A lone tryptophan sits in a loop between a charged helix and a strand at this binding site. The target is a Dabb family protein from Bacteroidota, possibly a single domain of it, and the binder is an antibody Fv. All structures and binding effects here are computed predictions, not measurements.

Target: MPSEQLPATKKSTDMKEPFVHAVYFWLKEPENLEARKKFEASIKAFIQQSAYVRSSHIGTPAPTSRPVIDSSYSYSLVVTFDSKEDQDKYQEEPVHLKFIEECKELWEKVVVYDSIVLGNEK

Starting antibody: VH: QVQLQQSGAEVKKPGESLKISCKGSGYSFSYSWLGWVRQMPGKGLEWMGIIYPALGKARYSPSFQGQVTISADKSISTAYMQWSSLKASDTAMYYCAREHLPPSSTGGYSYFHALDIWGQGTMVTVSS VL: DIQMTQSPSTLSASVGDRVTITCRASQSIRSHLAWYQQKPGKAPKLLIYQASSLESGVPSRFSGSESGTEFTLTISSLQPDDFATYYCQQSYSSPYTFGQGTKLEIK

Predicted starting complex, target first:
């Protein structure tokens, strides 16, 4: 019987980064095109310039309609980090602070979900 | 406990400069917006402006734009209001106050500029 | 700029009375309204945020409501400690303007 080998290379469907930062934004005036353009320009510039973001997804509610789907938000941001420490540094980045300063008056509500991959809790 | 401690009362003459301070403790000073409110003797409250200390960026009410300078030194958790040349009409009580960021009833946080913690005020008297 | 008009300017009432103070916005501000209490020589104190949410430590006899652009602060049974000046403030759009105030006096 061969000796137990190291685990095979993990399938490619898993995220590589252990830390996920998911944010959902509700705008005060979700139908205001000028507000939406300002928000989109600001968040794209911020994420593009961040030194710590590894992967990103900026989106709007998908066209899905099951009762368990909450599609009431205006925008979603999902970003990944190598660690909680990198997320903490991301929070202090000048580009992040600028994004908050530019867009805070546009927001009605913000919800944040931070998560760590199972088995890598700090 | 969360506190805002303002500098003491000032008695000045027209044309003099002045810088008053507001020191925050017990909370994250750099990442909380801080507002300034004027109250002239016997009058109501007037919103003057707000600062985000982490960025050092201030926004002003149009009525006060160019009249005062709002600034912050986040290394010592202190915000300032400055006049380069005081006028008799600057006689008032000046408050600093922290933005309230309460949980939303539907989850997350509601973003608005209500002021939950106030300094004790700095009385500025400018007399000829 | 959004104007906030309070009424009445002065209100006389007795301990135990139910009182209401009204604040009207010049345009829709949704629920972005706060109420403050100020006693002579003291800093203002936040009572109500987001039109109807009671700030921690504020007695339950205080309540806020809204209808369109009209906002109401109610004190259900007036106590001696409640004689003060009351201000509303909108936080929907900068500048975040205050109402002119309502002075609540003992009758």
């Amino acid at each position: 019987m061969p000796s137990e080998q190291l685990p095979a290379t993990k399938k490619s469907t898993d995220m590589k980064e252990p830390f996920v930062h998911a944010v959902y934004f509700w705008l005060k005036e979700p139908e205001n095109l000028e507000a939406r353009k300002k928000f989109e320009a600001s968040i794209k510039a911020f994420i593009q310039q961040s030194a710590y973001v590894r992967s990103s997804h900026i989106g709007t509610p998908a066209p899905t309609s099951r009762p368990v789907i909450d599609s009431s938000y205006s925008y979603s941001l999902v970003v990944t980090f190598d660690s909680k420490e990198d997320q903490d540094k991301y929070q202090e980045e000048p580009v992040h602070l600028k994004f908050i300063e530019e867009c805070k008056e546009l927001w009605e509500k913000v919800v944040v979900y931070d998560s760590i991959v199972l088995g890598n809790e700090k | 406990q969360v506190q805002l401690q303002q500098s003491g009362a000032e008695v000045k003459k027209p044309g003099e400069s002045l810088k008053i301070s507001c020191k925050g403790s017990g909370y994250s000073f750099s990442y909380s917006w801080l507002g300034w409110v004027r109250q002239m003797p016997g009058k109501g409250l007037e919103w003057m402006g707000i600062i985000y200390p982490a960025l050092g960026k201030a926004r002003y009410s149009p009525s006060f734009q160019g009249q005062v300078t709002i600034s912050a030194d986040k290394s010592i958790s202190t915000a300032y209001m400055q006049w380069s040349s005081l006028k008799a009409s600057d006689t008032a009580m000046y408050y600093c106050a922290r933005e309230h960021l309460p949980p939303s009833s539907t989850g997350g946080y509601s973003y608005f500029h209500a002021l939950d913690i106030w300094g004790q005020g700095t009385m500025v008297t400018v007399s000829s | 700029d959004i104007q906030m008009t309070q009424s009445p300017s002065t209100l006389s009432a007795s301990v135990g009375d139910r009182v209401t103070i009204t604040c009207r916005a010049s345009q829709s501000i949704r629920s972005h309204l706060a109420w403050y209490q100020q006693k002579p020589g003291k800093a203002p104190k936040l009572l109500i945020y987001q039109a109807s949410s009671l700030e921690s430590g504020v007695p339950s006899r205080f309540s806020g409501s809204e209808s369109g652009t009209e906002f109401t602060l109610t004190i259900s049974s007036l106590q001696p400690d409640d004689f003060a000046t009351y201000y509303c403030q909108q936080s929907y759009s900068s500048p975040y303007t205050f109402g002119q105030g309502t002075k609540l006096e003992i009758k």

Numbering runs sequentially along each chain. Antibody residues are marked heavy or light; the rest are the target's. The heavy chain meets the helix around Leu97, Glu101 and Lys104, and its CDR-H3 reaches past Trp107 to the strand at Glu108 and Val110. The light chain meets the Lys28 loop. Each variant is compared with the working design, the best so far, initially the starting antibody.

What happens on changing heavy Tyr52 to Asn in CDR-H2?

Result: A predicted loss. The tyrosine rests against Leu97, and the variant cannot be placed reliably on the target. A small polar amide probably covers leucine poorly.

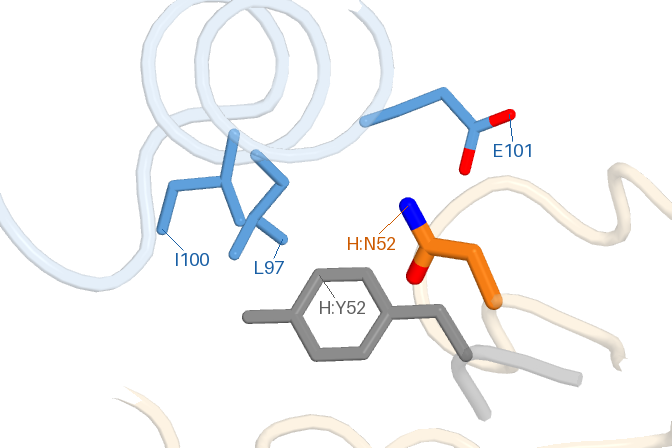
Heavy Tyr52 to Asn near Leu97, Ile100 and Glu101, with the old side chain gray, the new one orange and target residues blue. Each close-up shows one of several predicted models, with close polar atoms joined by dashes; the discussion ignores those that don't recur across predictions.

How does a variant combining heavy Leu55 to Gly, heavy Tyr111 to Ile and light Tyr92 to His fare?

Result: It brings a predicted loss, with no dependable pose. Originally, heavy Leu55 covers Leu97 and Glu101, heavy Tyr111 lies against Lys104, Trp107 and Val110, and light Tyr92 meets Lys28 and Glu29. All the replacements are smaller, but their effects cannot be separated.

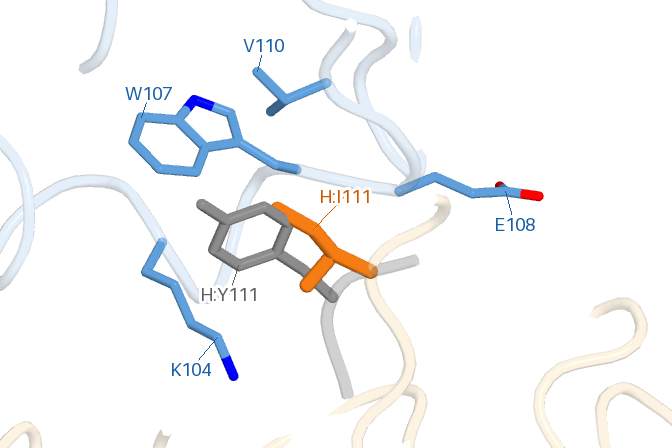
Heavy Tyr111 to Ile beside Lys104, Trp107, Glu108 and Val110.

What about heavy Ala54 to Tyr with heavy His113 to Asp?

Result: The pair gives a predicted loss, and its placement is uncertain. Heavy Ala54 touches Leu97, where a ring may not fit. Heavy His113 lies against Lys104, but acidic residues nearby could repel aspartate.

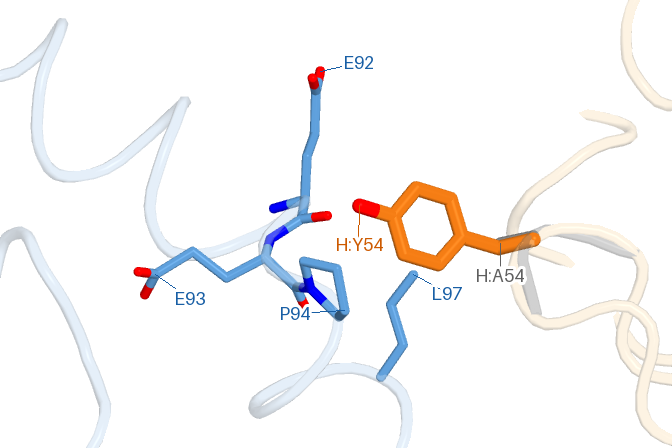
Heavy Ala54 to Tyr, laid onto the earlier design's pose, near Glu92, Glu93, Pro94 and Leu97.

What follows from heavy Trp33 to Phe in CDR-H1 and light Arg30 to Lys in CDR-L1?

Result: A large predicted gain, and both edits enter the working design. Heavy Phe33 keeps tryptophan's contacts with Glu101 and Lys104 and adds Ile100, while heavy Tyr52 now reaches Glu101. The smaller ring may seat better on the helix. Light Lys30 keeps a hydrogen bond to the Lys28 backbone but drops the salt bridge to Glu108. Neither edit is tested alone here.

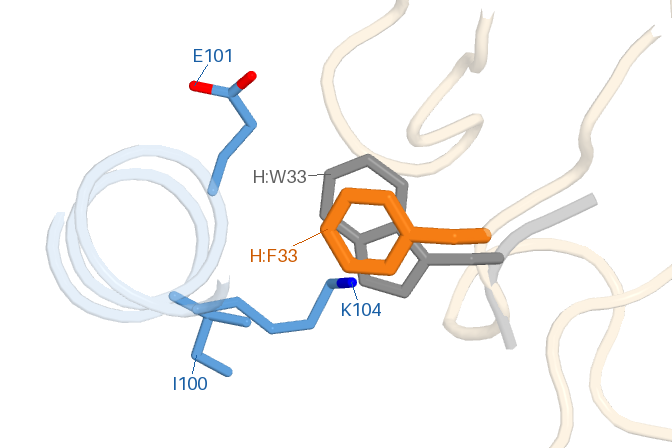
Heavy Trp33 to Phe beside Ile100, Glu101 and Lys104.

How do heavy Lys57 to Asp and light Ser93 to Thr compare?

Result: Together they cause a large predicted loss and leave the pose unresolved. Heavy Lys57 lies against Glu101, so aspartate would plausibly bring like charges together. Light Ser93 only grazes Glu105, though its edit may also contribute.

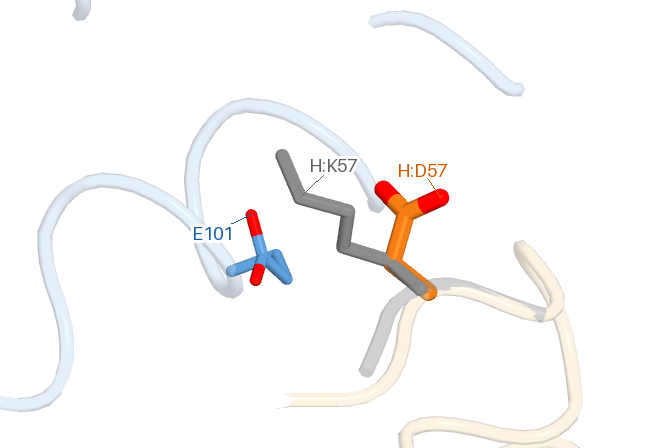
Heavy Lys57 to Asp near Glu101.

What is the effect of heavy Tyr109 to Phe, heavy Phe112 to Thr and light Tyr92 to Ser?

Result: The combination yields a predicted gain and becomes the working design. Heavy 109 keeps its backbone hydrogen bond with Val110, and heavy 112 makes no lasting contact either way. Light Ser92 gives up tyrosine's packing and its hydrogen bond to Glu29, but keeps the backbone bond to Lys28. Heavy His113 now touches Lys28 and Lys104, so trimming the rings may let CDR-H3 settle closer.

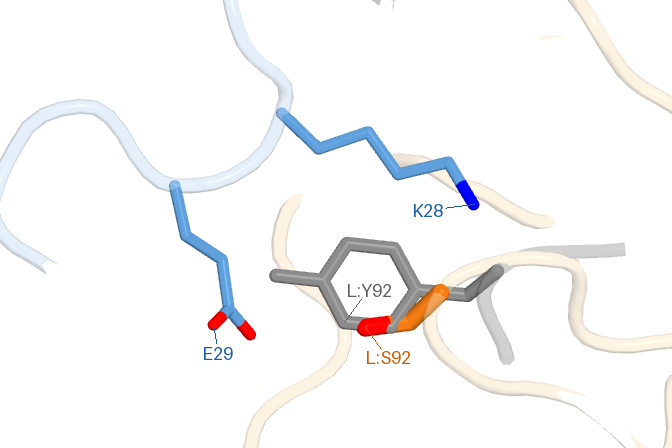
Light Tyr92 to Ser beside Lys28 and Glu29.

What does heavy Gly108 to Ser do in CDR-H3?

Result: This single edit produces a large predicted loss. Glycine skims Val110 and Val111; serine also brushes Lys109 and Val112. Heavy Gly107 gains a backbone bond with Val112, but heavy Ser104 and heavy Thr106 lose interactions with Lys109. The loop may need glycine's conformational freedom to hold its position.

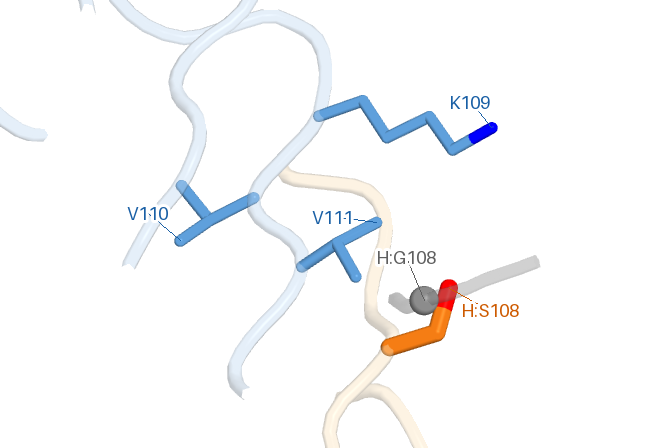
Heavy Gly108 to Ser near Lys109, Val110 and Val111.

What if heavy Tyr52 to Asn is paired with heavy Ser104 to Asn?

Result: There is a large predicted loss, with no trustworthy pose. In the working design, heavy Tyr52 spans Leu97, Ile100 and Glu101, and heavy Ser104 touches Lys109. The earlier single edit suggests that removing the ring accounts for at least part of this.

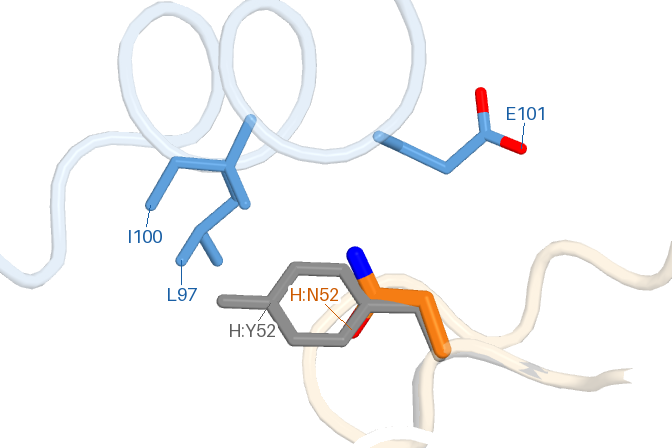
Heavy Tyr52 to Asn, laid onto the earlier design's pose, near Leu97, Ile100 and Glu101.

How does heavy Phe109 to Arg perform?

Result: A predicted gain, so the working design takes the arginine. The backbone bond with Val110 is unchanged, and heavy Leu55 regains a contact with Lys98. These contacts do not explain the gain well. Positive charge may suit this glutamate-rich surface, although the arginine forms no salt bridge with it.

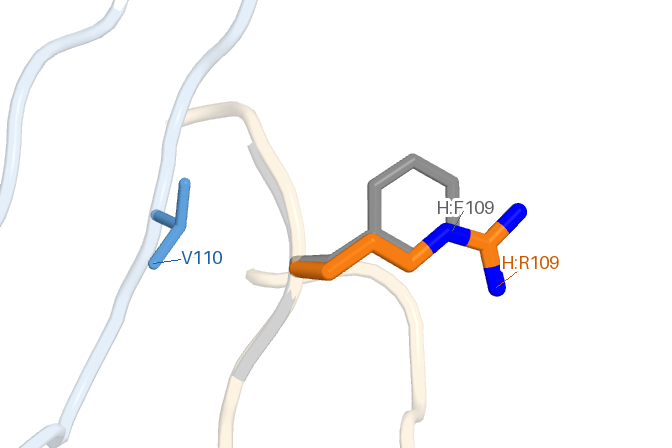
Heavy Phe109 to Arg beside Val110.

What comes of heavy Tyr31 to Asn with heavy Tyr111 to Leu?

Result: The variant shows a large predicted loss. Heavy Asn31 lets go of Leu97. Heavy Leu111 keeps tyrosine's partners and adds Lys109, but heavy His113 loses Lys28 and its bond to the Trp107 backbone. Either ring may matter, and new salt bridges to Glu101 and Glu105 do not compensate.

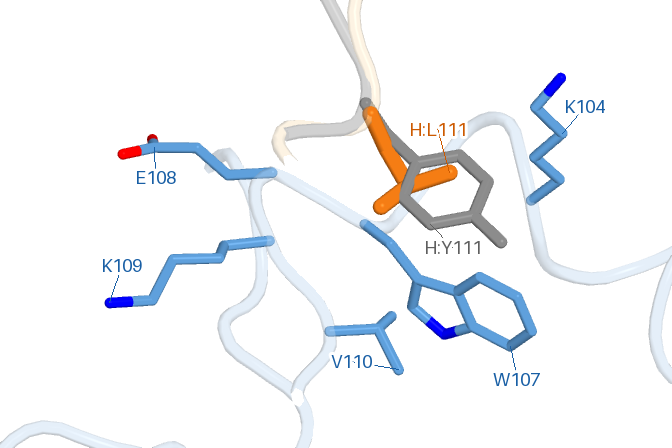
Heavy Tyr111 to Leu among Lys104, Trp107, Glu108, Lys109 and Val110.

Where do heavy Arg109 to Tyr, light Lys30 to Arg and light Ser91 to Gln lead?

Result: To a large predicted loss. Heavy 109 and light 91 keep their backbone bonds to Val110 and Lys28. Light Arg30 bonds to the Lys28 backbone and pairs with Glu108, where lysine only skims the loop, while heavy Tyr111 loses packing against Glu108. Restoring a ring at heavy 109 may cost something, as may crowding at light 91.

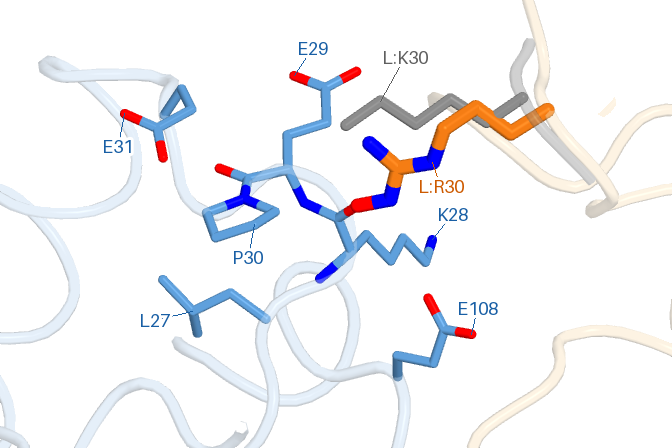
Light Lys30 to Arg near Lys28, Glu29, Pro30 and Glu108.

What happens with heavy Thr106 to Ser, light Lys30 to Arg and light Ser92 to Tyr?

Result: These add up to a predicted loss. Heavy Ser106 preserves the hydrogen bond to Lys109, and light Arg30 and light Tyr92 both engage Lys28 and Glu29. However, heavy His113 loses Lys28 and Glu105. The tyrosine may compete with it for space, which would fit the earlier variant that introduced light Ser92.

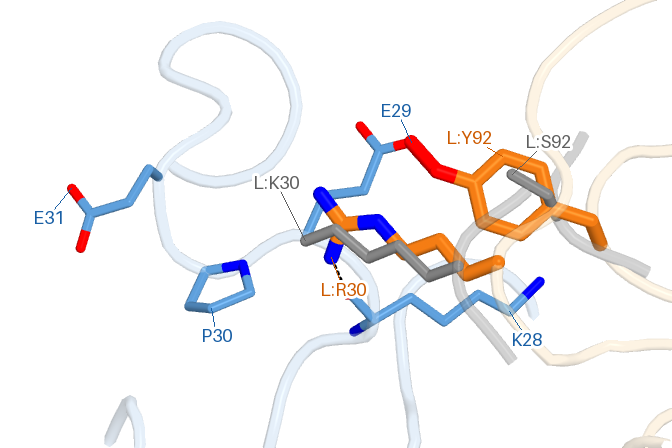
Light Lys30 to Arg and light Ser92 to Tyr beside Lys28, Glu29, Pro30 and Glu31.

How about heavy Tyr52 to Leu, heavy Arg109 to Trp and light Ser91 to Asp?

Result: A large predicted loss follows. Heavy Leu52 touches Leu97 but misses Ile100 and Glu101, suggesting that hydrophobicity without the ring's reach is insufficient. The other edited positions keep their backbone bonds, while heavy His113 loses Lys28 and Trp107. No single cause is isolated.

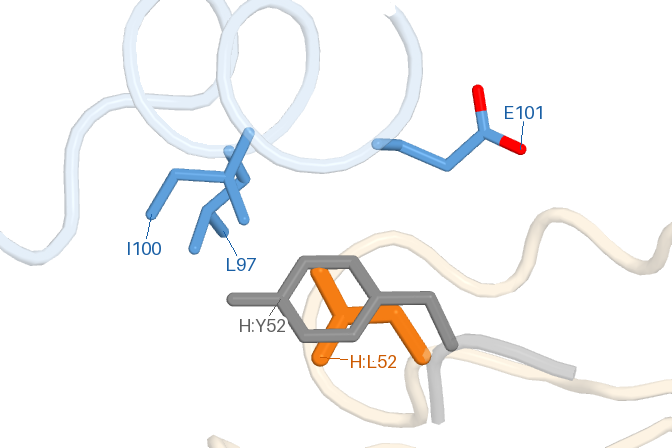
Heavy Tyr52 to Leu near Leu97, Ile100 and Glu101.

What do heavy His113 to Asp and light His32 to Ser do?

Result: They give a large predicted loss, and no pose can be relied on. Heavy His113 contacts Lys28, Lys104 and Glu105 and bonds to the Trp107 backbone; light His32 lies against Lys28 and Glu108. Shorter side chains probably cannot span these neighbours, and aspartate would face Glu105.

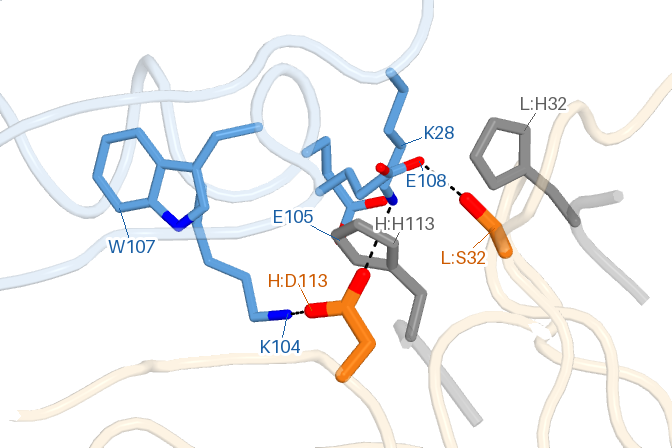
Heavy His113 to Asp and light His32 to Ser near Lys28, Lys104, Glu105, Trp107 and Glu108.

What does light Lys30 to Arg do by itself?

Result: Predicted binding is essentially unchanged, and the working design keeps lysine. Arginine turns glancing contact into a bond with the Lys28 backbone and a salt bridge with Glu31, without evident benefit. This suggests that accompanying edits drove the earlier outcomes involving this position, though the backgrounds are not all the same.

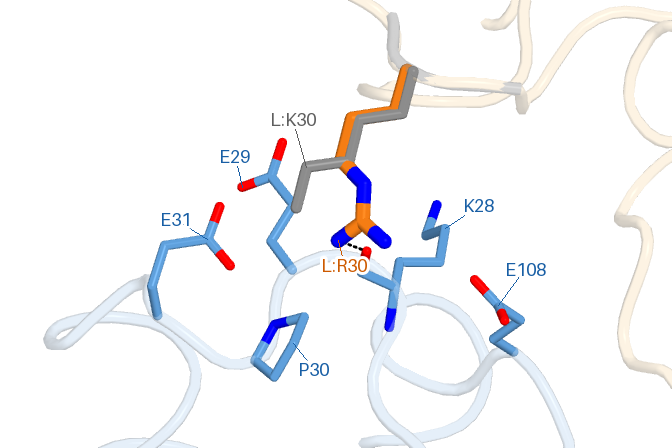
Light Lys30 to Arg near Lys28, Glu29, Pro30, Glu31 and Glu108.

The best design overall carries heavy Trp33 to Phe, heavy Tyr109 to Arg, heavy Phe112 to Thr, light Arg30 to Lys and light Tyr92 to Ser. It shows a large predicted gain over the start, with a confidently modelled interface.

Final antibody: VH: QVQLQQSGAEVKKPGESLKISCKGSGYSFSYSFLGWVRQMPGKGLEWMGIIYPALGKARYSPSFQGQVTISADKSISTAYMQWSSLKASDTAMYYCAREHLPPSSTGGRSYTHALDIWGQGTMVTVSS VL: DIQMTQSPSTLSASVGDRVTITCRASQSIKSHLAWYQQKPGKAPKLLIYQASSLESGVPSRFSGSESGTEFTLTISSLQPDDFATYYCQQSSSSPYTFGQGTKLEIK

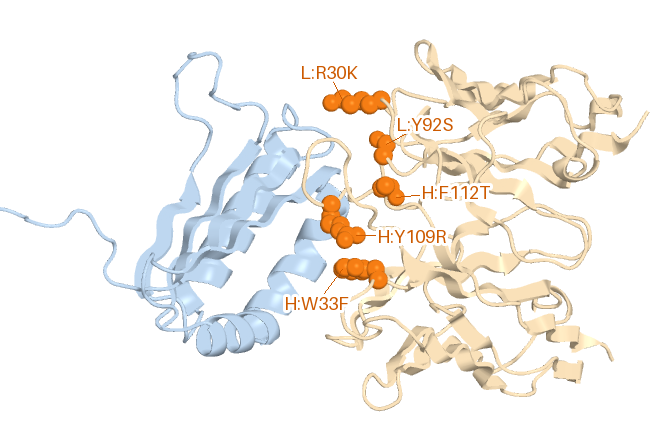
The final complex, with the target pale blue, the antibody pale orange and side chains that differ from the start as orange spheres.

On the helix, the predictions favor aromatic cover over Leu97, Ile100, Glu101 and Lys104, most clearly tyrosine at heavy 52, alongside heavy Phe33 and heavy Tyr31. The best design also keeps heavy Lys57 and heavy Arg59 by Glu101, and heavy Glu99 paired with Lys104. Along the strand, the predictions favor heavy Gly108, heavy Arg109 and heavy Tyr111, with backbone bonds to Val110 and Glu108. Around Lys28, they favor histidines at heavy 113 and light 32 and small serines at light 91 and 92, while light 30 accepts lysine or arginine.

They argue against shrinking heavy 52, adding a side chain at heavy 108 and, less certainly because the edits came in groups, placing aspartate at heavy 57 or 113. Extra salt bridges alone do not signal better predicted binding on this target.